The target is an RNA-binding S4 domain-containing protein from Acuticoccus, or possibly one domain of it. The binding site lies toward its C-terminus, where a loop leads into a short helix flanked by strands.

Target sequence: MADDATGQRLDKWLCYARFAKTRTVAQALVEGGKVRVNRVKITQPSRTVRTDDVLTIRLPRDVRVVRVIGFSDRRVSPAETAALYVILSDDG

The binder is a 124-residue nanobody, which starts as: EVQLVESGGGLVQPGGSLRLSCAASGRTSSTYFMGWYRQAPGKGRELVAGINRYVDNTGYADSVKGRFTISRDNAKNTLYLQMNSLRPEDTAVYYCAFRTASGSGRLSSGAKYWGQGTLVTVSS

This is the structural model for those sequences.
């Protein structure tokens, strides 16, 4: 598994892209079935996500559909999220 | 290899507007994330707005969201920051900065190229 070549663990990416406050919250989000990768529900937090994957993320108040465009080695600031993903329109 | 020159700073009253410009020259093809940072006296540098070079994707610090707008003109190789509804706490030296990817799309640990800064003073 290449965690830093062209991909990153789903739980790390979710935390670092600010969809979860901590790795533990990100793991719970994934294990709870709240995340789809390319329309497939993924419950393994260690699943590698890669550039151009489309994630559907079900949050308590919102559903986000994003395309992965980058990775970070730490949780980014809100301004830096522009480097990690593009927000897509809702899939009808 | 990349040189950045900011302009547009100055003195403005609270509630006013300014538009900052950052002219880039040299080889910018590897710089996929561009941002505006600010540094108030006695404080660290804060990234306030960022934009991706290749897709229409922006991000903002919470303190400026809804008031500041980052944009780019790739033909002129220029980055802009439109600052509206300015407040005294926005007083700072503003820097533009360009970041490169680390490896296969990894965000670098910091900006590689920096301008010299332009002072914005918001005072009644």
């Amino acid at each position: 598994m290449a965690d830093d070549a062209t991909g990153q663990r789903l739980d790390k990416w979710l935390c670092y892209a600010r969809f979860a406050k901590t790795r533990t919250v990100a793991q719970a989000l994934v294990e709870g079935g709240k995340v789809r990768v390319n329309r497939v529900k993924i419950t393994q937090p260690s699943r590698t996500v890669r550039t151009d994957d489309v994630l559907t993320i079900r949050l308590p108040r919102d559903v986000r559909v994003v395309r992965v465009i980058g990775f970070s080695d730490r949780r980014v600031s809100p301004a830096e999220t522009a480097a990690l993903y593009v927000i897509l329109s809702d899939d009808g | 290899e990349v040189q950045l020159v900011e302009s547009g700073g100055g003195l403005v009253q609270p509630g006013g507007s300014l538009r900052l410009s950052c002219a880039a020259s040299g080889r910018t093809s590897s710089t996929y994330f561009m941002g505006w940072y600010r540094q108030a006296p006695g404080k660290g540098r804060e990234l306030v707005a960022g934009i991706n070079r290749y897709v229409d994707n922006t991000g903002y610090a919470d303190s400026v969201k809804g008031r500041f707008t980052i944009s780019r003109d790739n033909a002129k190789n220029t980055l802009y920051l439109q600052m509206n509804s300015l407040r005294p706490e926005d007083t700072a030296v503003y820097y533009c900065a360009f970041r490169t990817a680390s490896g296969s799309g990894r965000l670098s640990s910091g900006a590689k190229y920096w301008g010299q800064g332009t002072l914005v003073t918001v005072s009644s």

Numbering is sequential along each chain, with no antibody scheme. All structures and outcomes here are computed, so real binding may differ. Mutations are always in the binder, and each round is compared with the current lead, initially the starting design.

## Round 1: Y32->L and G59->V

Y32 in CDR1 grazes target A83, and G59 in CDR2 lies lightly against target P78, A79 and A82. Predicted affinity decreases sharply. The variant has no reliable docking position, perhaps because valine crowds the target's helix, though losing the tyrosine could also matter.

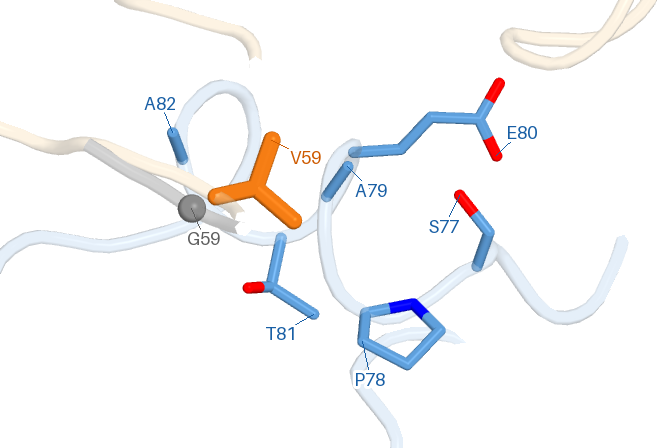
G59->V overlaid on the lead's pose near target P78, A79 and A82, with the old side chain gray, the new one orange and target residues blue. In every panel, a dashed line is a polar contact in that particular model; the text counts only contacts that most of the models share.

## Round 2: G59->V and S104->L

G59->V returns alongside a mutation of S104 in CDR3, which hydrogen-bonds to the backbone of target A5. The result is a large decrease in predicted affinity, again without a dependable pose. Suspicion falls on the shared valine, although neither round isolates it.

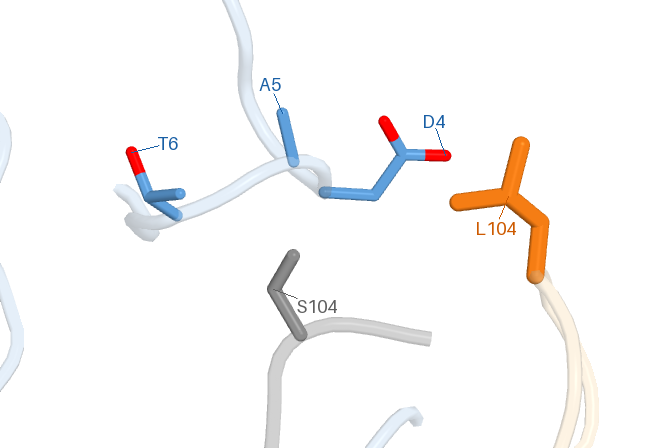
S104->L overlaid on the lead's pose beside target D4, A5 and T6.

## Round 3: R99->K and S104->R

R99 in CDR3 forms a salt bridge with target E80 but sits near the like-charged target R74. S104 has its bond to target A5. Predicted affinity holds about steady. K99 only brushes E80, R104 rests against A5, and binder Y32 gains a hydrogen bond to the backbone of target I69. The salt bridge seems dispensable, or its loss is offset.

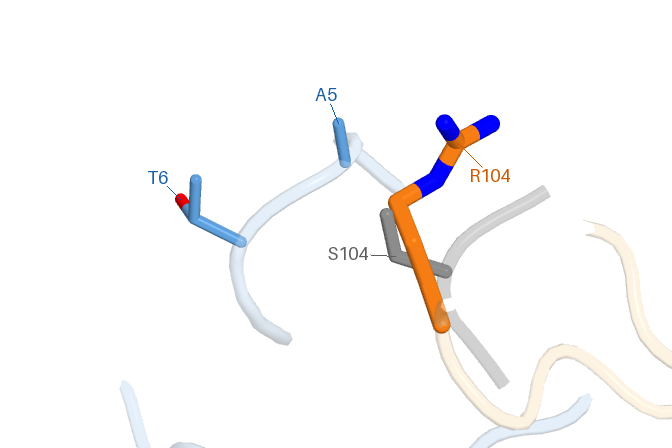
S104->R beside target A5 and T6.

## Round 4: R99->Y and S104->G

The same positions change, starting again from R99 between target E80 and R74, and S104 bonded to target A5. Predicted affinity increases greatly, and this variant becomes the current lead. Y99 hydrogen-bonds to E80 and lies against it, while G104 makes faint contact with target A5, T51 and F71. Tyrosine plausibly satisfies E80 without repelling R74, and glycine may ease the loop's turn. Their contributions cannot be separated.

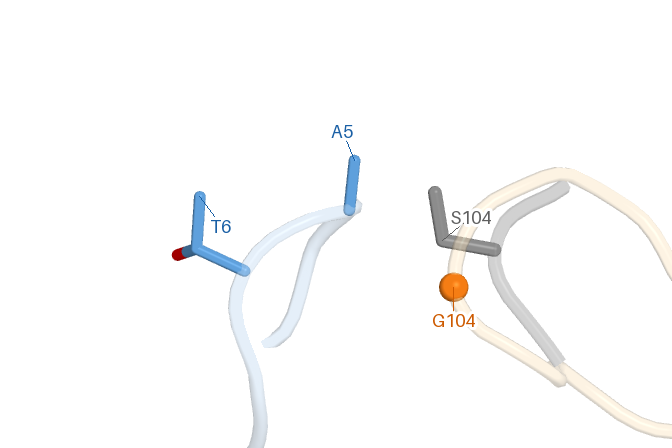
S104->G next to target A5 and T6.

## Round 5: N57->A and S108->A

N57 in CDR2 hydrogen-bonds to the backbone of target A82 and Y85, and contacts target A82 and V86. S108 in CDR3 bonds through its backbone to target R74. The pair increases predicted affinity and joins the current lead.

A57 keeps the nonpolar contacts, and A108 keeps the backbone bond, which needs no hydroxyl. Binder N52 now bonds to the backbone of target A82, and binder L107 reaches target E80. Meanwhile Y99 loses its close packing with E80, and binder R106 its bond to target D4. The smaller side chains may let the loops settle closer.

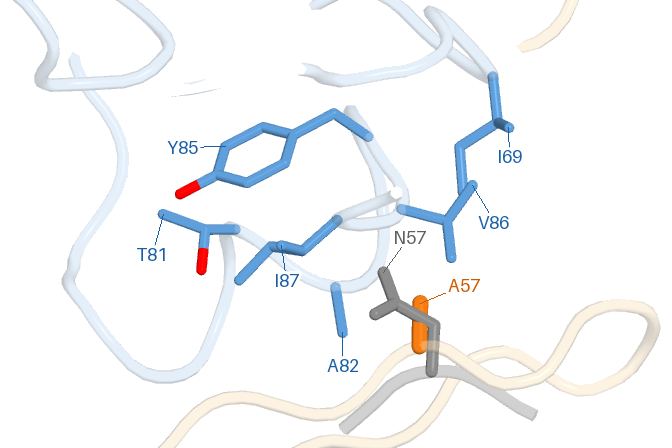
N57->A among target A82, Y85 and V86.

## Round 6: G104->W and S109->D

G104 skims target F71, and the backbone of S109 in CDR3 bonds to target R74. Predicted affinity decreases. W104 lies against target D4 and A5, and D109 forms a salt bridge with R74 in place of the backbone bond. These attractive-looking contacts may not repay the lost bond or the loop's reduced flexibility.

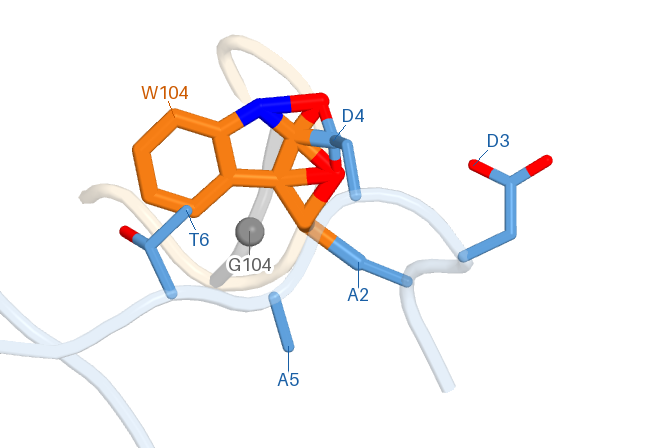
G104->W beside target D3, D4 and A5.

## Round 7: G50->T and D56->L

In CDR2, G50 just reaches target A79 and A82, and D56 grazes target V86. A steep decrease in predicted affinity follows, with no credible pose. Threonine may not fit beneath the target's helix: a lightly touching glycine can mark a tight space.

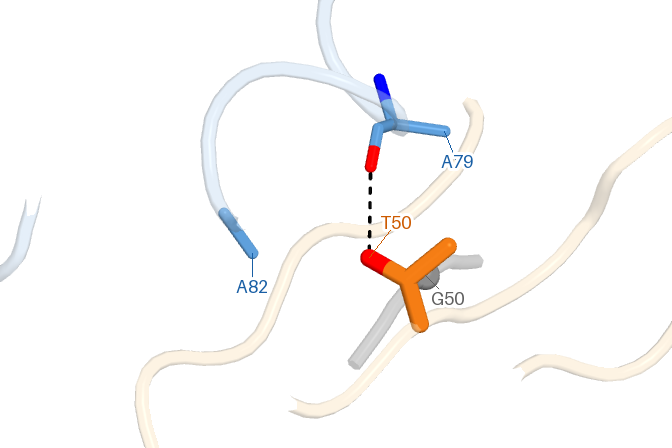
G50->T near target A79 and A82.

## Round 8: G104->L and S109->G

G104 is in slight contact with target F71, and S109 has its backbone bond to target R74. Here predicted affinity decreases markedly. L104 merely brushes target A5, and G109 loses consistent contact. Binder Y99 and A108 also lose their bonds to target E80 and R74, suggesting that CDR3 loosens.

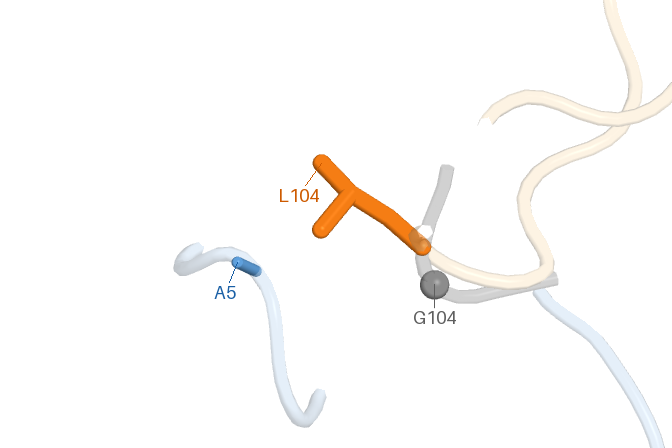
G104->L near target A5.

## Round 9: T58->I and Y99->N

T58 in CDR2 grazes target A82, while Y99 hydrogen-bonds to target E80. Predicted affinity decreases by a wide margin. I58 contacts much as threonine does, but N99 disengages, probably being too short to reach E80. Binder V55 gains contact with target V86, while Y32 loses its packing with target A83 and A108 its bond to target R74.

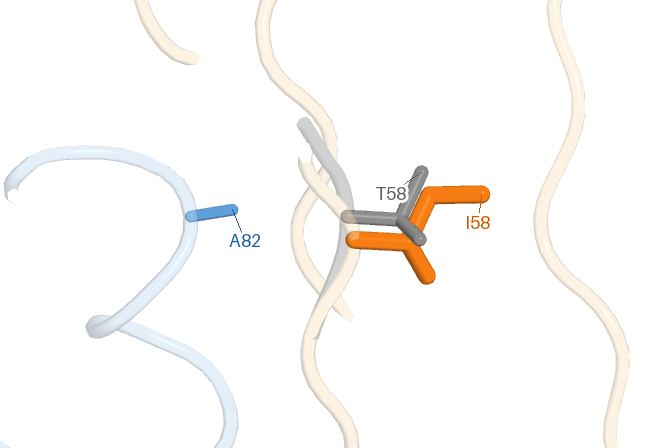
T58->I beside target A82.

## Round 10: F33->M and R106->E

F33 in CDR1 covers target E80, A82 and A83, and R106 in CDR3 leans on target F71. This pair decreases predicted affinity. M33 keeps the same partners and E106 adds target S72, but binder G105 loses its backbone bond with F71. A negative charge near target D73 may shift the loop.

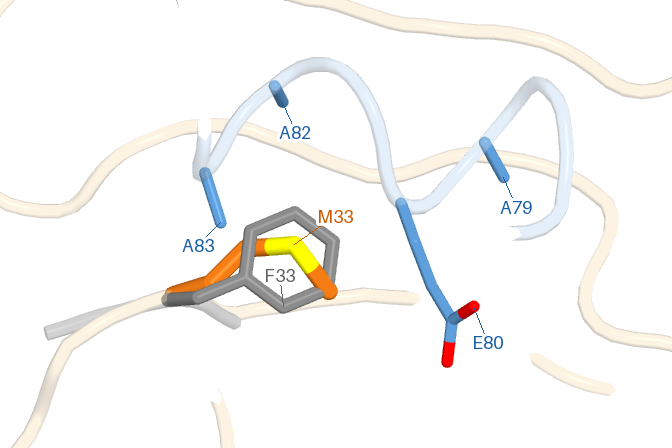
F33->M against target A79, E80, A82 and A83.

## Round 11: G59->A and R106->N

G59 skims target P78, A79, T81 and A82, while R106 rests on target F71. Predicted affinity decreases heavily, and no trustworthy pose emerges. Even a methyl group may be too much at 59, though asparagine could also cover F71 poorly.

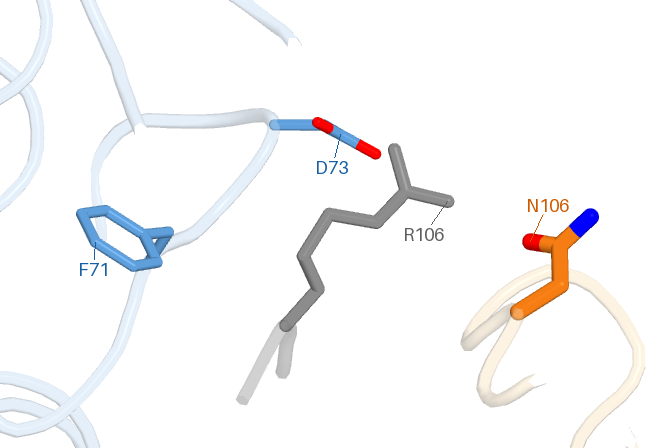
R106->N overlaid on the lead's pose near target F71 and D73.

## Round 12: I51->P and G105->P

I51 in CDR2 grazes target A82, and G105 in CDR3 shares a backbone hydrogen bond with target F71. There is a large decrease in predicted affinity, and docking becomes uncertain. Proline lacks an amide hydrogen and restricts the backbone, so it could distort either segment.

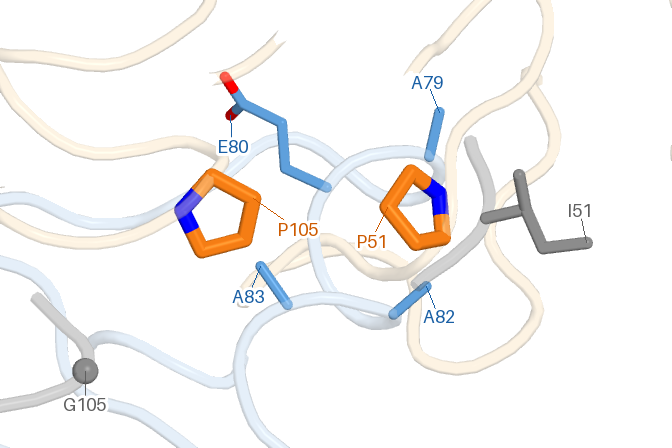
G105->P and I51->P overlaid on the lead's pose, with target A79, E80, A82 and A83.

## Round 13: G59->F and L107->Q

G59 lies close to the target's helix. L107 in CDR3 bonds backbone to backbone with target F71 and nestles against target E80 and A83. Predicted affinity decreases drastically, leaving no reliable pose. Phenylalanine probably crowds the helix, and glutamine brings polarity into largely nonpolar surroundings.

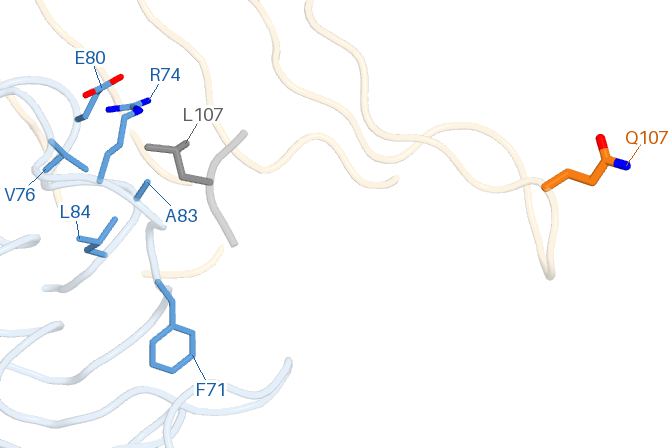
L107->Q overlaid on the lead's pose among target F71, V76, E80, A83 and L84.

## Round 14: D56->I and Y99->H

D56 is at the edge of target V86, and Y99 bonds to target E80. The outcome is a decrease in predicted affinity. I56 remains peripheral, H99 makes no lasting contact, and binder A108 loses its bond to target R74. As with asparagine, insufficient reach at 99 is a likely cause.

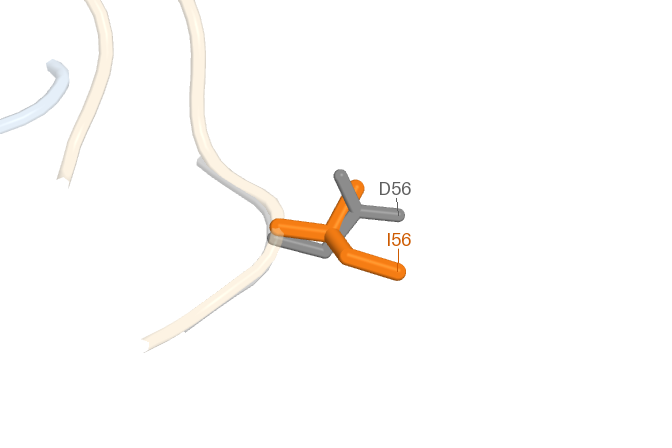
D56->I, with no target residue near enough to draw.

## Round 15: N52->D and L107->E

N52 in CDR2 bonds to the backbone of target A82, and L107 contacts target F71, E80 and A83. Predicted affinity decreases severely, and the binder cannot be placed with confidence. Aspartate cannot donate asparagine's side-chain hydrogen bond, and glutamate at 107 would probably repel E80.

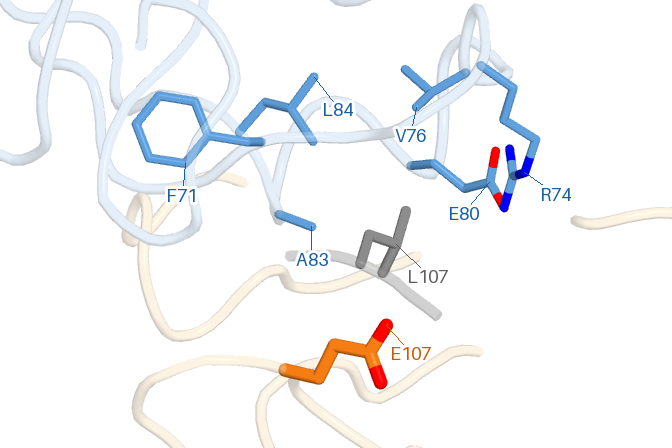
L107->E overlaid on the lead's pose near target F71, E80, A83 and L84.

## Round 16: Y32->V and F33->V

Y32 bonds to the backbone of target I69 and A83 and rests on A83, while F33 covers target E80, A82 and A83. Predicted affinity is essentially unchanged, and the current lead stays. V32 disengages and V33 keeps only A83, while binder Y99 and R106 gain contact with target E80 and S72, respectively. Those gains may compensate, but the contacts do not fully explain the tolerance.

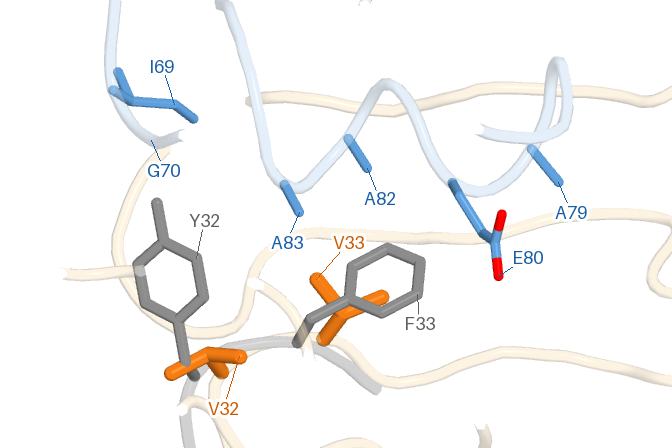
F33->V and Y32->V near target I69, E80, A82 and A83.

## Round 17: R106->K and S109->G

R106 lies against target F71, and S109 bonds through its backbone to target R74. Predicted affinity decreases greatly. K106 only grazes target F71 and D73, and G109 hardly reaches R74. Binder Y99 and A108 lose the same bonds as in round 8, implicating the shared glycine without proving it responsible.

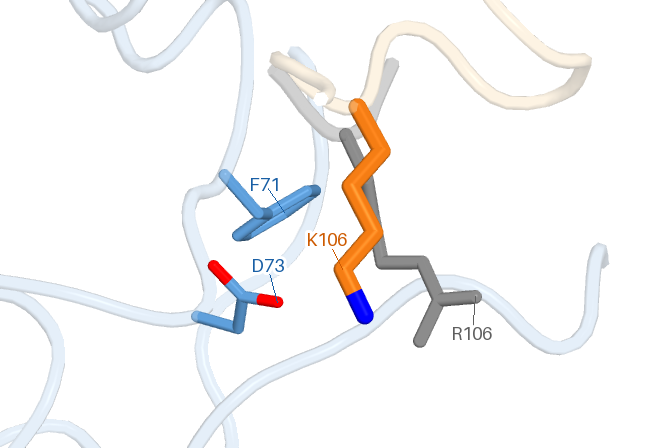
R106->K beside target F71 and D73.

## The resulting design

The best design is the round 5 lead, carrying R99->Y, S104->G, N57->A and S108->A. Its predicted affinity is far above the start, and its modelled interface is moderately confident.

Final sequence: EVQLVESGGGLVQPGGSLRLSCAASGRTSSTYFMGWYRQAPGKGRELVAGINRYVDATGYADSVKGRFTISRDNAKNTLYLQMNSLRPEDTAVYYCAFYTASGGGRLASGAKYWGQGTLVTVSS

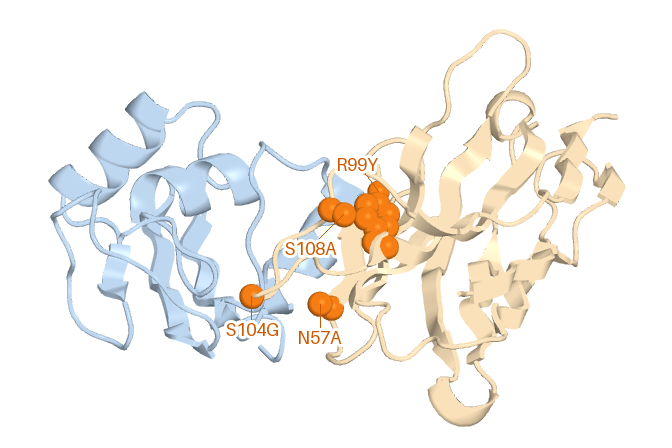
The final complex, with the target pale blue, the binder pale orange and the mutated side chains as orange spheres.

## What this target wants

The predictions favor a CDR3 that follows the target's loop through backbone hydrogen bonds: binder G105 and L107 to target F71, and binder A108 and S109 to target R74. They favor tyrosine at binder position 99, neutral and long enough to reach target E80, along with nonpolar leucine at 107, arginine at 106 against target F71, and glycine at 104.

Against the target's alanine-rich helix, they favor glycines at binder positions 50 and 59, a small alanine at 57, and a hydrogen-bond donor at 52. Binder L47 also contacts this helix but is never varied, and the aromatics at 32 and 33 appear replaceable by valine.

Since every mutation comes paired, the cautions are inferences. The predictions argue against added bulk at binder 50 or 59, shorter residues at 99, polar or acidic residues at 107, glycine at 109, and proline at 51 or 105.